Nanobody mutations against the toxin CcdB

The target is the toxin CcdB from Pantoea: MQFDVYSHKNGKKYPYLVEVQSYLIDTPGRLMVAPLALPGEFVGSGELYPEVLVNGSKYRVVTTDIASVPVKALGDKVGDVSQYEAAIKNAIFRLFWGF

The starting binder is a nanobody, with both chains numbered sequentially as shown: QVQLVESGGGLVQAGGSLRLSCAASGSIANVISMGWYRQAPGKQRELVAAINRRGIIYYADSVKGRFTLSRDNAKNTVYLQMNSLKPEDTAVYYCNVFDYRDYWGQGTQVTVSS

The predicted pose of the binder on its target:
């Protein structure tokens, strides 16, 4: 479901991925995700890279690294960041529409 | 490098109007967008309205038809005309300038009483 957080089975750079794709859009075998980075491991800031809490820990949504991943590369669901929907949508909007 | 001066907040009754202004100065030649965010107590900051370099204006759904953003390029100033104000519009309003970095004004309180 959109804004669910998954572990990344083969991820070396970012431990978690957030689903940013609407469940209404079917893309068999693939899913659009944004990585989550620990603040100390990522230098981006501001509204382009929103802060979210996942199980009490802070992460930044790496909006500029949004990508399609194979569904098979997703591990377990580890959280949900739907409470940050407005901030994440704003960051995506900012990236793709230039605001 | 960018300085923002906000004005125009205050207390109004529901159905009333306010006009916010934000003047930008400094290194503003490469600004991508200017606009307004707001933050109510206990909520995340949300985009209200913004104008980008191409002159395209965005409005949040909650304010469309009631708020009007305009820009005076000669003064590097944006204005937010807020009409038909509702209690849910109560928030601190922040001017924002974006040039890959976010610059924020100090914020101005808007309070809409019922």
């Amino acid at each position: 479901m959109q804004f669910d957080v998954y572990s990344h089975k083969n991820g070396k750079k970012y431990p978690y991925l957030v689903e940013v794709q609407s469940y209404l859009i079917d893309t068999p075998g693939r899913l659009m995700v944004a990585p989550l980075a620990l603040p100390g491991e990522f230098v981006g800031s501001g509204e382009l890279y929103p802060e979210v809490l996942v199980n009490g820990s802070k992460y930044r949504v790496v909006t500029t690294d949004i990508a399609s991943v194979p569904v098979k590369a997703l591990g377990d669901k580890v959280g949900d960041v739907s409470q940050y929907e407005a901030a994440i949508k704003n960051a995506i909007f900012r990236l793709f529409w230039g605001f | 490098q960018v300085q923002l001066v906000e004005s125009g907040g205050g207390l109004v009754q529901a159905g009333g109007s306010l006009r916010l202004s934000c003047a930008a100065s400094g290194s503003i030649a490469n600004v991508i967008s200017m606009g307004w965010y707001r933050q109510a107590p206990g909520k995340q900051r949300e985009l209200v309205a913004a104008i980008n370099r191409r002159g395209i204006i965005y409005y949040a759904d909650s304010v469309k038809g009631r708020f009007t953003l305009s820009r005076d390029n000669a003064k590097n100033t944006v204005y937010l005309q807020m009409n038909s104000l509702k209690p849910e519009d109560t928030a601190v309003y922040y001017c924002n300038v974006f040039d890959y970095r976010d610059y924020w004004g100090q914020g101005t309180q808007v309070t809409v009483s019922s």

All structures and outcomes here are computed rather than measured, with each mutation judged by how a predicted interface responds.

What does S33P, in the binder's CDR1, do?

Prediction: The modelled interface deteriorates sharply. Ser33 lies against the target's terminal residue, Phe99, and hydrogen-bonds to its backbone. With proline, the model finds no reliable placement for the binder. Proline cannot donate a hydrogen bond and constrains the backbone, and either property could be responsible. The starting design remains the current lead.

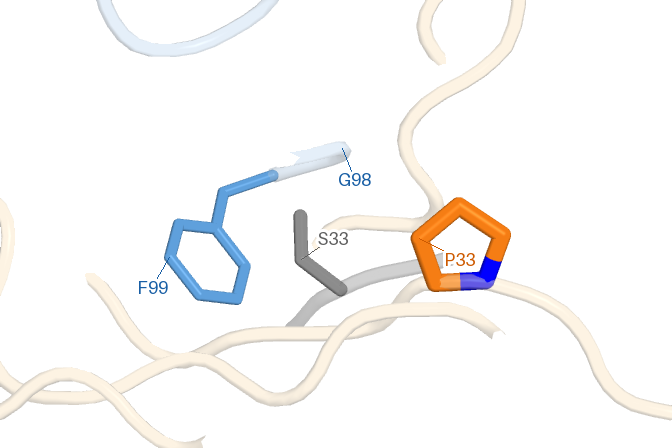
S33P beside the target's Gly98 and Phe99, with the old side chain in gray, the new one in orange and target residues in blue. These views use one predicted model apiece and draw its polar contacts as dashes; the discussion ignores those that don't recur across predictions.

How does Y58N, in CDR2, affect the design?

Prediction: It greatly improves the modelled interface. Asn58 touches the same target residues as the tyrosine, Phe93 and Phe99. Elsewhere, the binder's Ile32 gains contact with the target's Phe99 and its Tyr37 with the target's Glu47, while its Leu47 loses contact with Phe93. The smaller side chain may let the nanobody settle differently against these rings. Y58N is carried forward in the current lead.

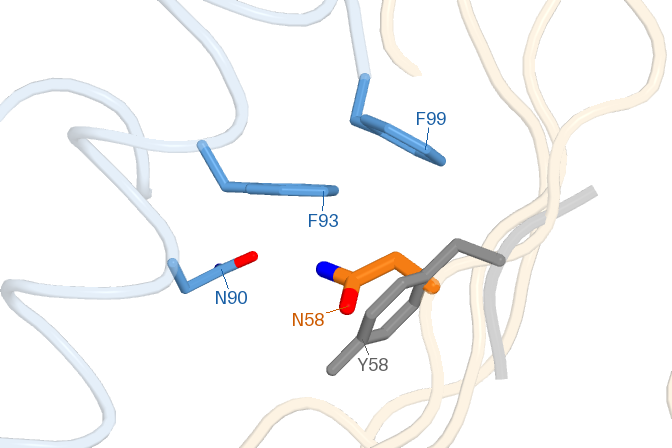
Y58N with the target's Asn90, Phe93 and Phe99.

What happens with F98D, in CDR3?

Prediction: The modelled interface deteriorates greatly. The binder's Phe98 rests against the target's Arg94 and Phe99, whereas the aspartate variant has no dependable bound arrangement. Aspartate might seem a natural partner for arginine, but the loss of a broad ring able to cover both neighbours probably outweighs any charge attraction.

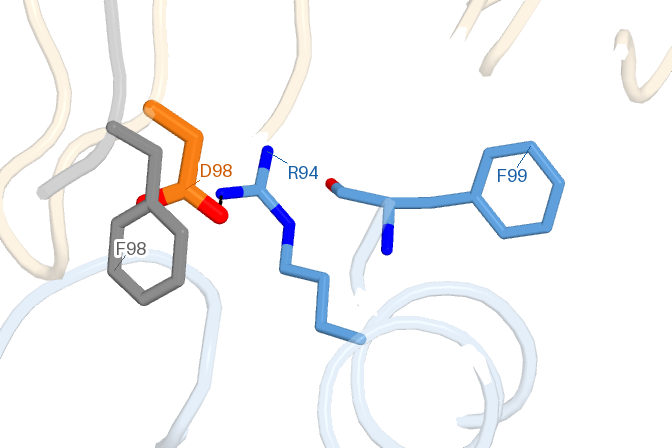
F98D with the target's Arg94 and Phe99.

Does N30G, in CDR1, make a difference?

Prediction: The modelled interface is essentially unchanged. Neither asparagine nor glycine makes lasting contact with the target here. A salt bridge between the binder's Arg45 and the target's Glu47 disappears, at no evident cost. The current lead keeps Asn30.

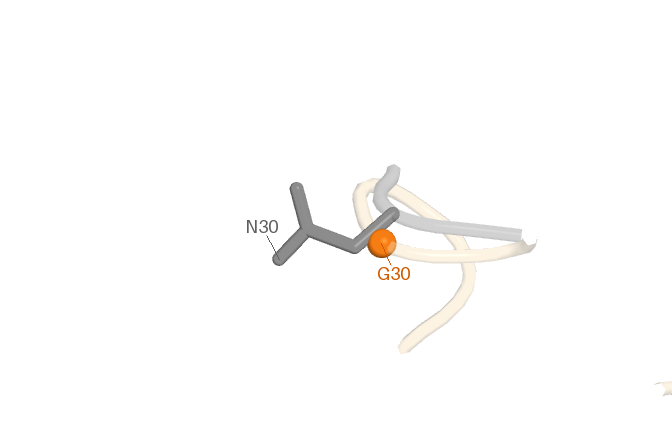
N30G, with no target residue close enough to draw.

What comes of D102N, in CDR3?

Prediction: This step brings a large deterioration in the modelled interface. Asp102 forms a salt bridge with the target's Arg94 and a hydrogen bond to the backbone of its Glu47. Asparagine has nearly the same shape, yet the model can no longer place the binder with confidence. That points to the negative charge as the important feature.

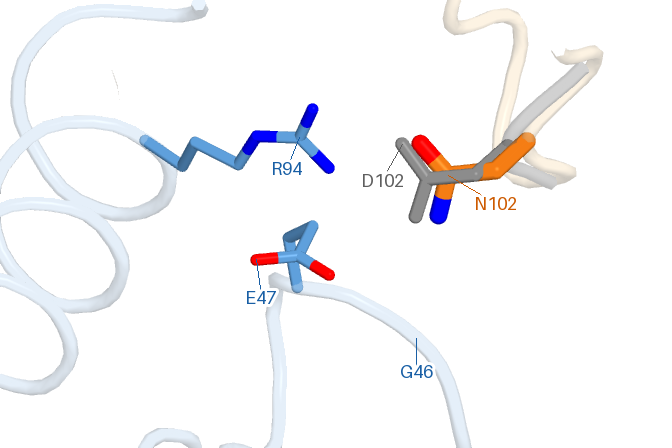
D102N laid onto the earlier design's pose, with the target's Gly46, Glu47 and Arg94.

How does the design respond to I56L, in CDR2?

Prediction: The modelled interface improves. Both isomers lie against the target's Phe99, but with leucine the binder's nearby Asn52 gains a hydrogen bond to the backbone of the target's Gly98. Moving the side-chain branch outward may preserve hydrophobic contact while letting the loop fit the target's tail more closely. I56L joins Y58N in the current lead.

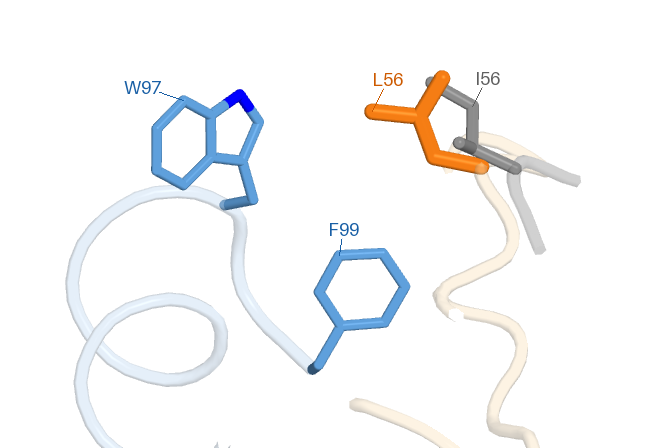
I56L with the target's Trp97 and Phe99.

What is the effect of A29S, in CDR1?

Prediction: The modelled interface stays about the same. Ala29 has no persistent target contact, and serine makes none either, so the added hydroxyl apparently finds no partner across the interface. The mutation is not kept.

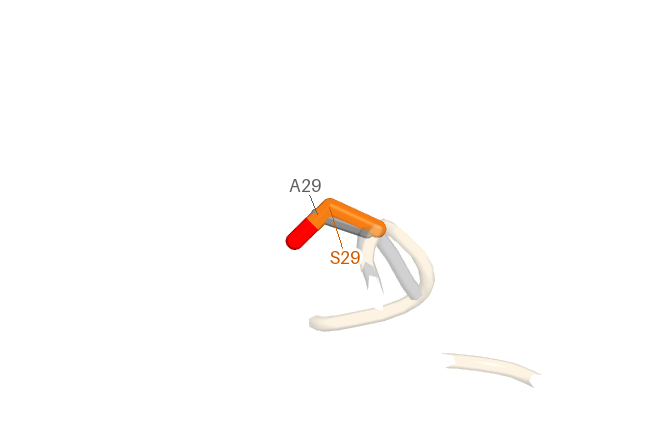
A29S, with no target residue near enough to show.

How does A50I, in CDR2, fare?

Prediction: The modelled interface deteriorates markedly. Ala50 only grazes the target's Phe99, while isoleucine makes fuller contact with it. The contacts alone therefore do not explain the loss. One possibility is that the bulky, branched side chain intrudes on space the ring needs. Alanine stays.

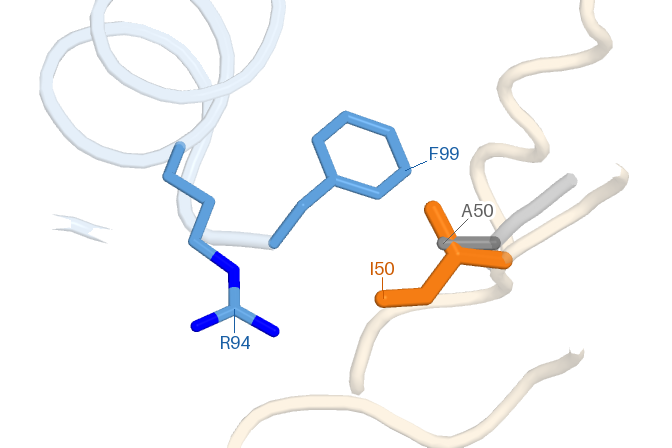
A50I with the target's Arg94 and Phe99.

What follows from Y100G, in CDR3?

Prediction: There is little change in the modelled interface. The binder's Tyr100 only brushes the target's Leu48 and Tyr49, and glycine gives up even that. Since a whole aromatic side chain can be removed, this peripheral contact seems to contribute little. The current lead retains tyrosine.

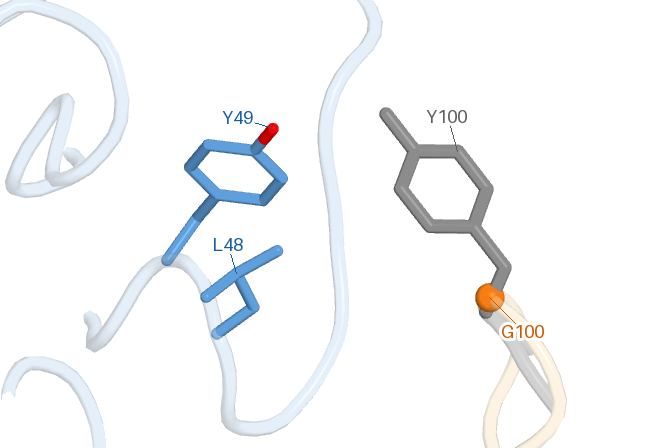
Y100G with the target's Leu48 and Tyr49.

And R101E, also in CDR3?

Prediction: The modelled interface holds steady. The mutation reverses a charge, but neither arginine nor glutamate consistently reaches the target. Charge seems to matter little at a position without a partner, even one adjacent to the binder's Asp102. Arg101 stays.

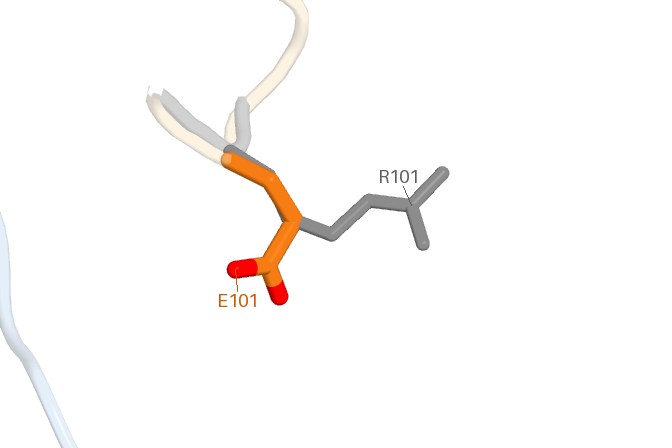
R101E, with no target residue close enough to appear.

What does D102G, in CDR3, do to the design?

Prediction: It makes the modelled interface deteriorate severely. Glycine removes the carboxylate that pairs with the target's Arg94, and the binder, previously also hydrogen-bonded here to the target's Glu47 backbone, has no credible pose. Extra loop flexibility may contribute, but the similar result with asparagine suggests that lost charge is the common cause.

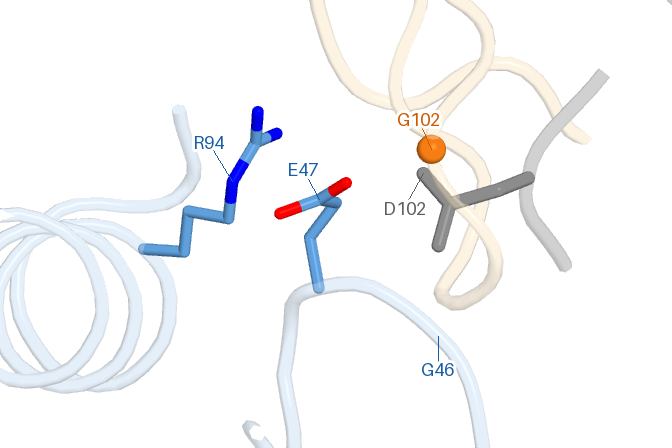
D102G with the target's Gly46, Glu47 and Arg94.

Where does N52K, in CDR2, take the design?

Prediction: A steep deterioration of the modelled interface follows. In the current lead, Asn52 hydrogen-bonds to the backbone of the target's Trp97 and Gly98 and touches its Phe99. With lysine, the binder's position becomes uncertain. A long, charged side chain probably cannot reproduce the close bonding geometry of the short amide.

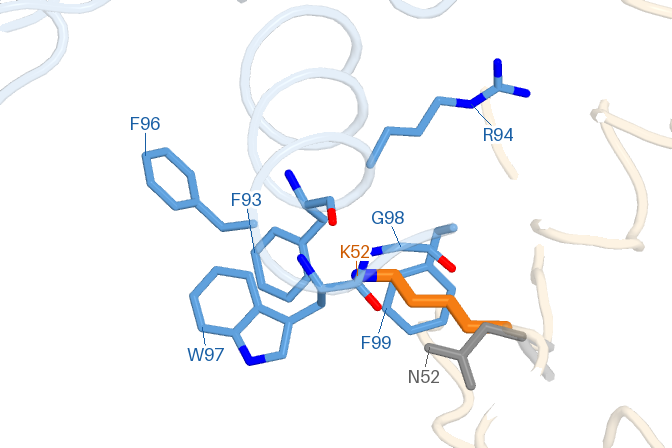
N52K laid onto the earlier design's pose, with the target's Phe93, Arg94, Phe96, Trp97, Gly98 and Phe99.

What about I51R, in CDR2?

Prediction: The modelled interface deteriorates. Isoleucine and arginine both make only marginal contact with the target's Phe99, but the neighbouring binder residue, Asn52, loses its hydrogen bond to the target's Gly98 backbone. Position 51 usually points into a nanobody's core, so a charged residue may unsettle the loop from behind. Ile51 is retained.

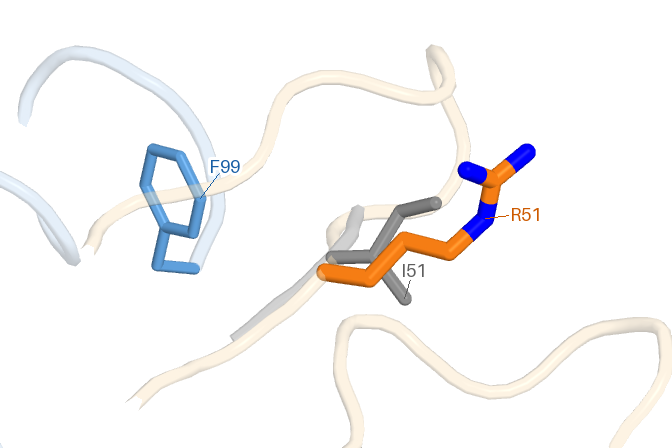
I51R with the target's Phe99.

What happens when N58Y restores the original CDR2 tyrosine, now alongside Leu56?

Prediction: The modelled interface deteriorates greatly. Tyrosine still touches the target's Phe93 and Phe99, but the binder's Ile32 and Phe98 both lose contact with Phe99, and its Asn52 loses the bond to the target's Gly98. This agrees with the earlier step at this position and suggests that the large ring keeps other residues from seating well. Asn58 stays.

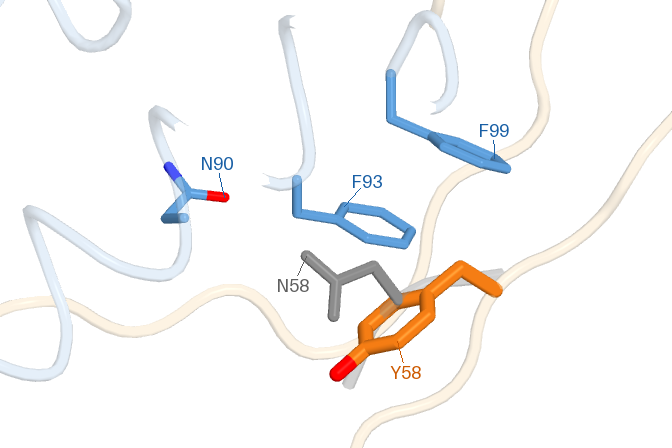
N58Y with the target's Asn90, Phe93 and Phe99.

How does S33G, in CDR1, turn out?

Prediction: The modelled interface deteriorates, though less than with proline. Glycine loses serine's hydrogen bond to the target's Phe99 backbone and only skims that residue. The bond from the binder's Asn52 to the target's Gly98 also goes. Serine's hydroxyl appears to help hold the target's tail where neighbouring residues can engage it.

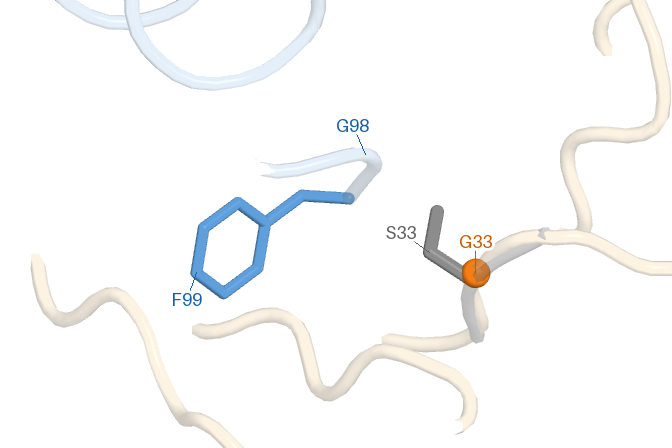
S33G with the target's Gly98 and Phe99.

What does N58S, in CDR2, bring?

Prediction: It brings a deterioration in the modelled interface, milder than that with tyrosine. Serine keeps asparagine's contacts with the target's Phe93 and Phe99, but the binder's Leu56 no longer lies against Phe99. Smaller is thus not always better here, and asparagine may fill the space without crowding it. The current lead is unchanged.

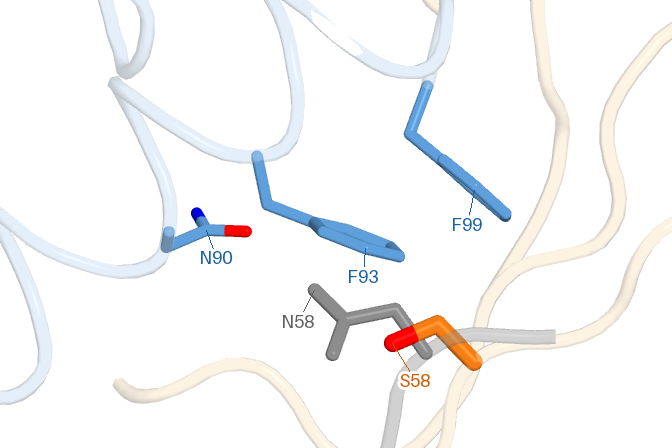
N58S with the target's Asn90, Phe93 and Phe99.

How does the design take S33R, in CDR1?

Prediction: The modelled interface deteriorates drastically. Serine's close contact and hydrogen bond with the target's Phe99 give way to a complex the model cannot settle. Arginine can donate hydrogen bonds but is probably too large here. Together with proline and glycine, it suggests that this site needs both small size and a polar group.

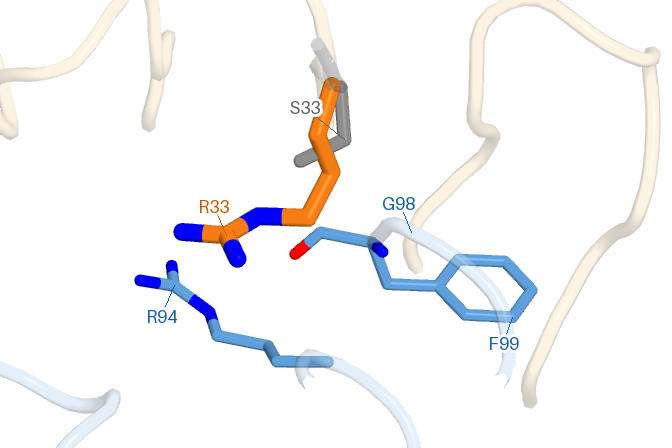
S33R laid onto the earlier design's pose, with the target's Arg94, Gly98 and Phe99.

What is the result of F98M, in CDR3?

Prediction: Here the modelled interface deteriorates heavily. With methionine replacing the ring that lies against the target's Arg94 and Phe99, no trustworthy pose emerges. Methionine is hydrophobic, yet shares aspartate's outcome, so hydrophobicity alone seems insufficient. The flat, rigid aromatic face is probably what suits these neighbours.

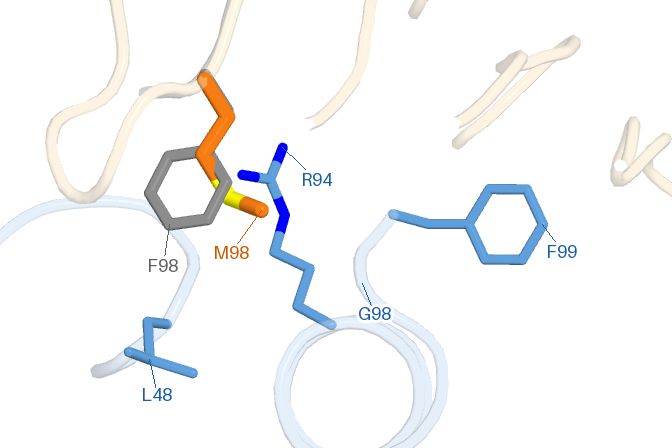
F98M with the target's Leu48, Arg94, Gly98 and Phe99.

The best design overall carries Y58N and I56L. Its modelled interface is greatly improved over the start, although it is predicted with only moderate confidence.

Its sequence is: QVQLVESGGGLVQAGGSLRLSCAASGSIANVISMGWYRQAPGKQRELVAAINRRGLINYADSVKGRFTLSRDNAKNTVYLQMNSLKPEDTAVYYCNVFDYRDYWGQGTQVTVSS

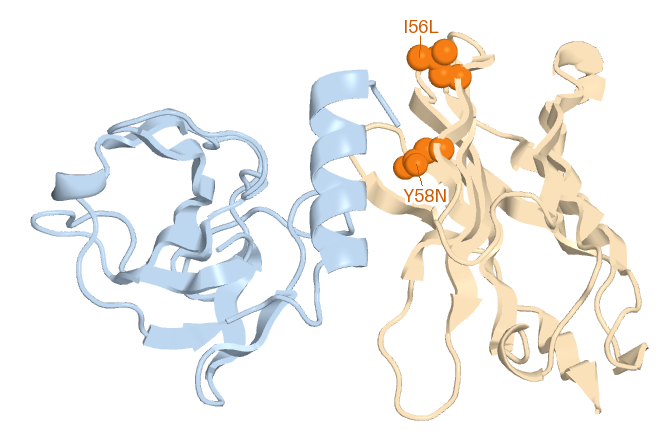
The whole final complex, with the target in pale blue, the binder in pale orange and the side chains that differ from the start as orange spheres.

What, then, does this target want from a binder?

The predictions favor a close fit around the target's tail, Trp97 to Phe99. Binder position 33 is best served by a small hydroxyl and position 52 by a short amide, each bonding to the tail's backbone. Around the Phe99 ring, the favored residues are a small alanine at 50, leucine over isoleucine at 56, and a medium-sized asparagine at 58, which also meets the target's Phe93.

They also favor surrounding the target's Arg94 with an aromatic ring at binder position 98 and a negative charge at 102. The binder's Tyr37 and Asn96 hydrogen-bond to this arginine too. At the margins, the binder's Arg45 and Asp61 form salt bridges with the target's Glu47 and Lys89, respectively. None of these four binder residues was mutated, so their importance is untested.

The models argue against extra bulk at binder positions 33, 50, 52 and 58, proline or glycine at 33, serine at 58, and arginine in place of the hydrophobic Ile51. They weigh heavily against losing the ring at 98 or the charge at 102. Positions 29, 30, 100 and 101 tolerate the mutations tried but offer no predicted gain.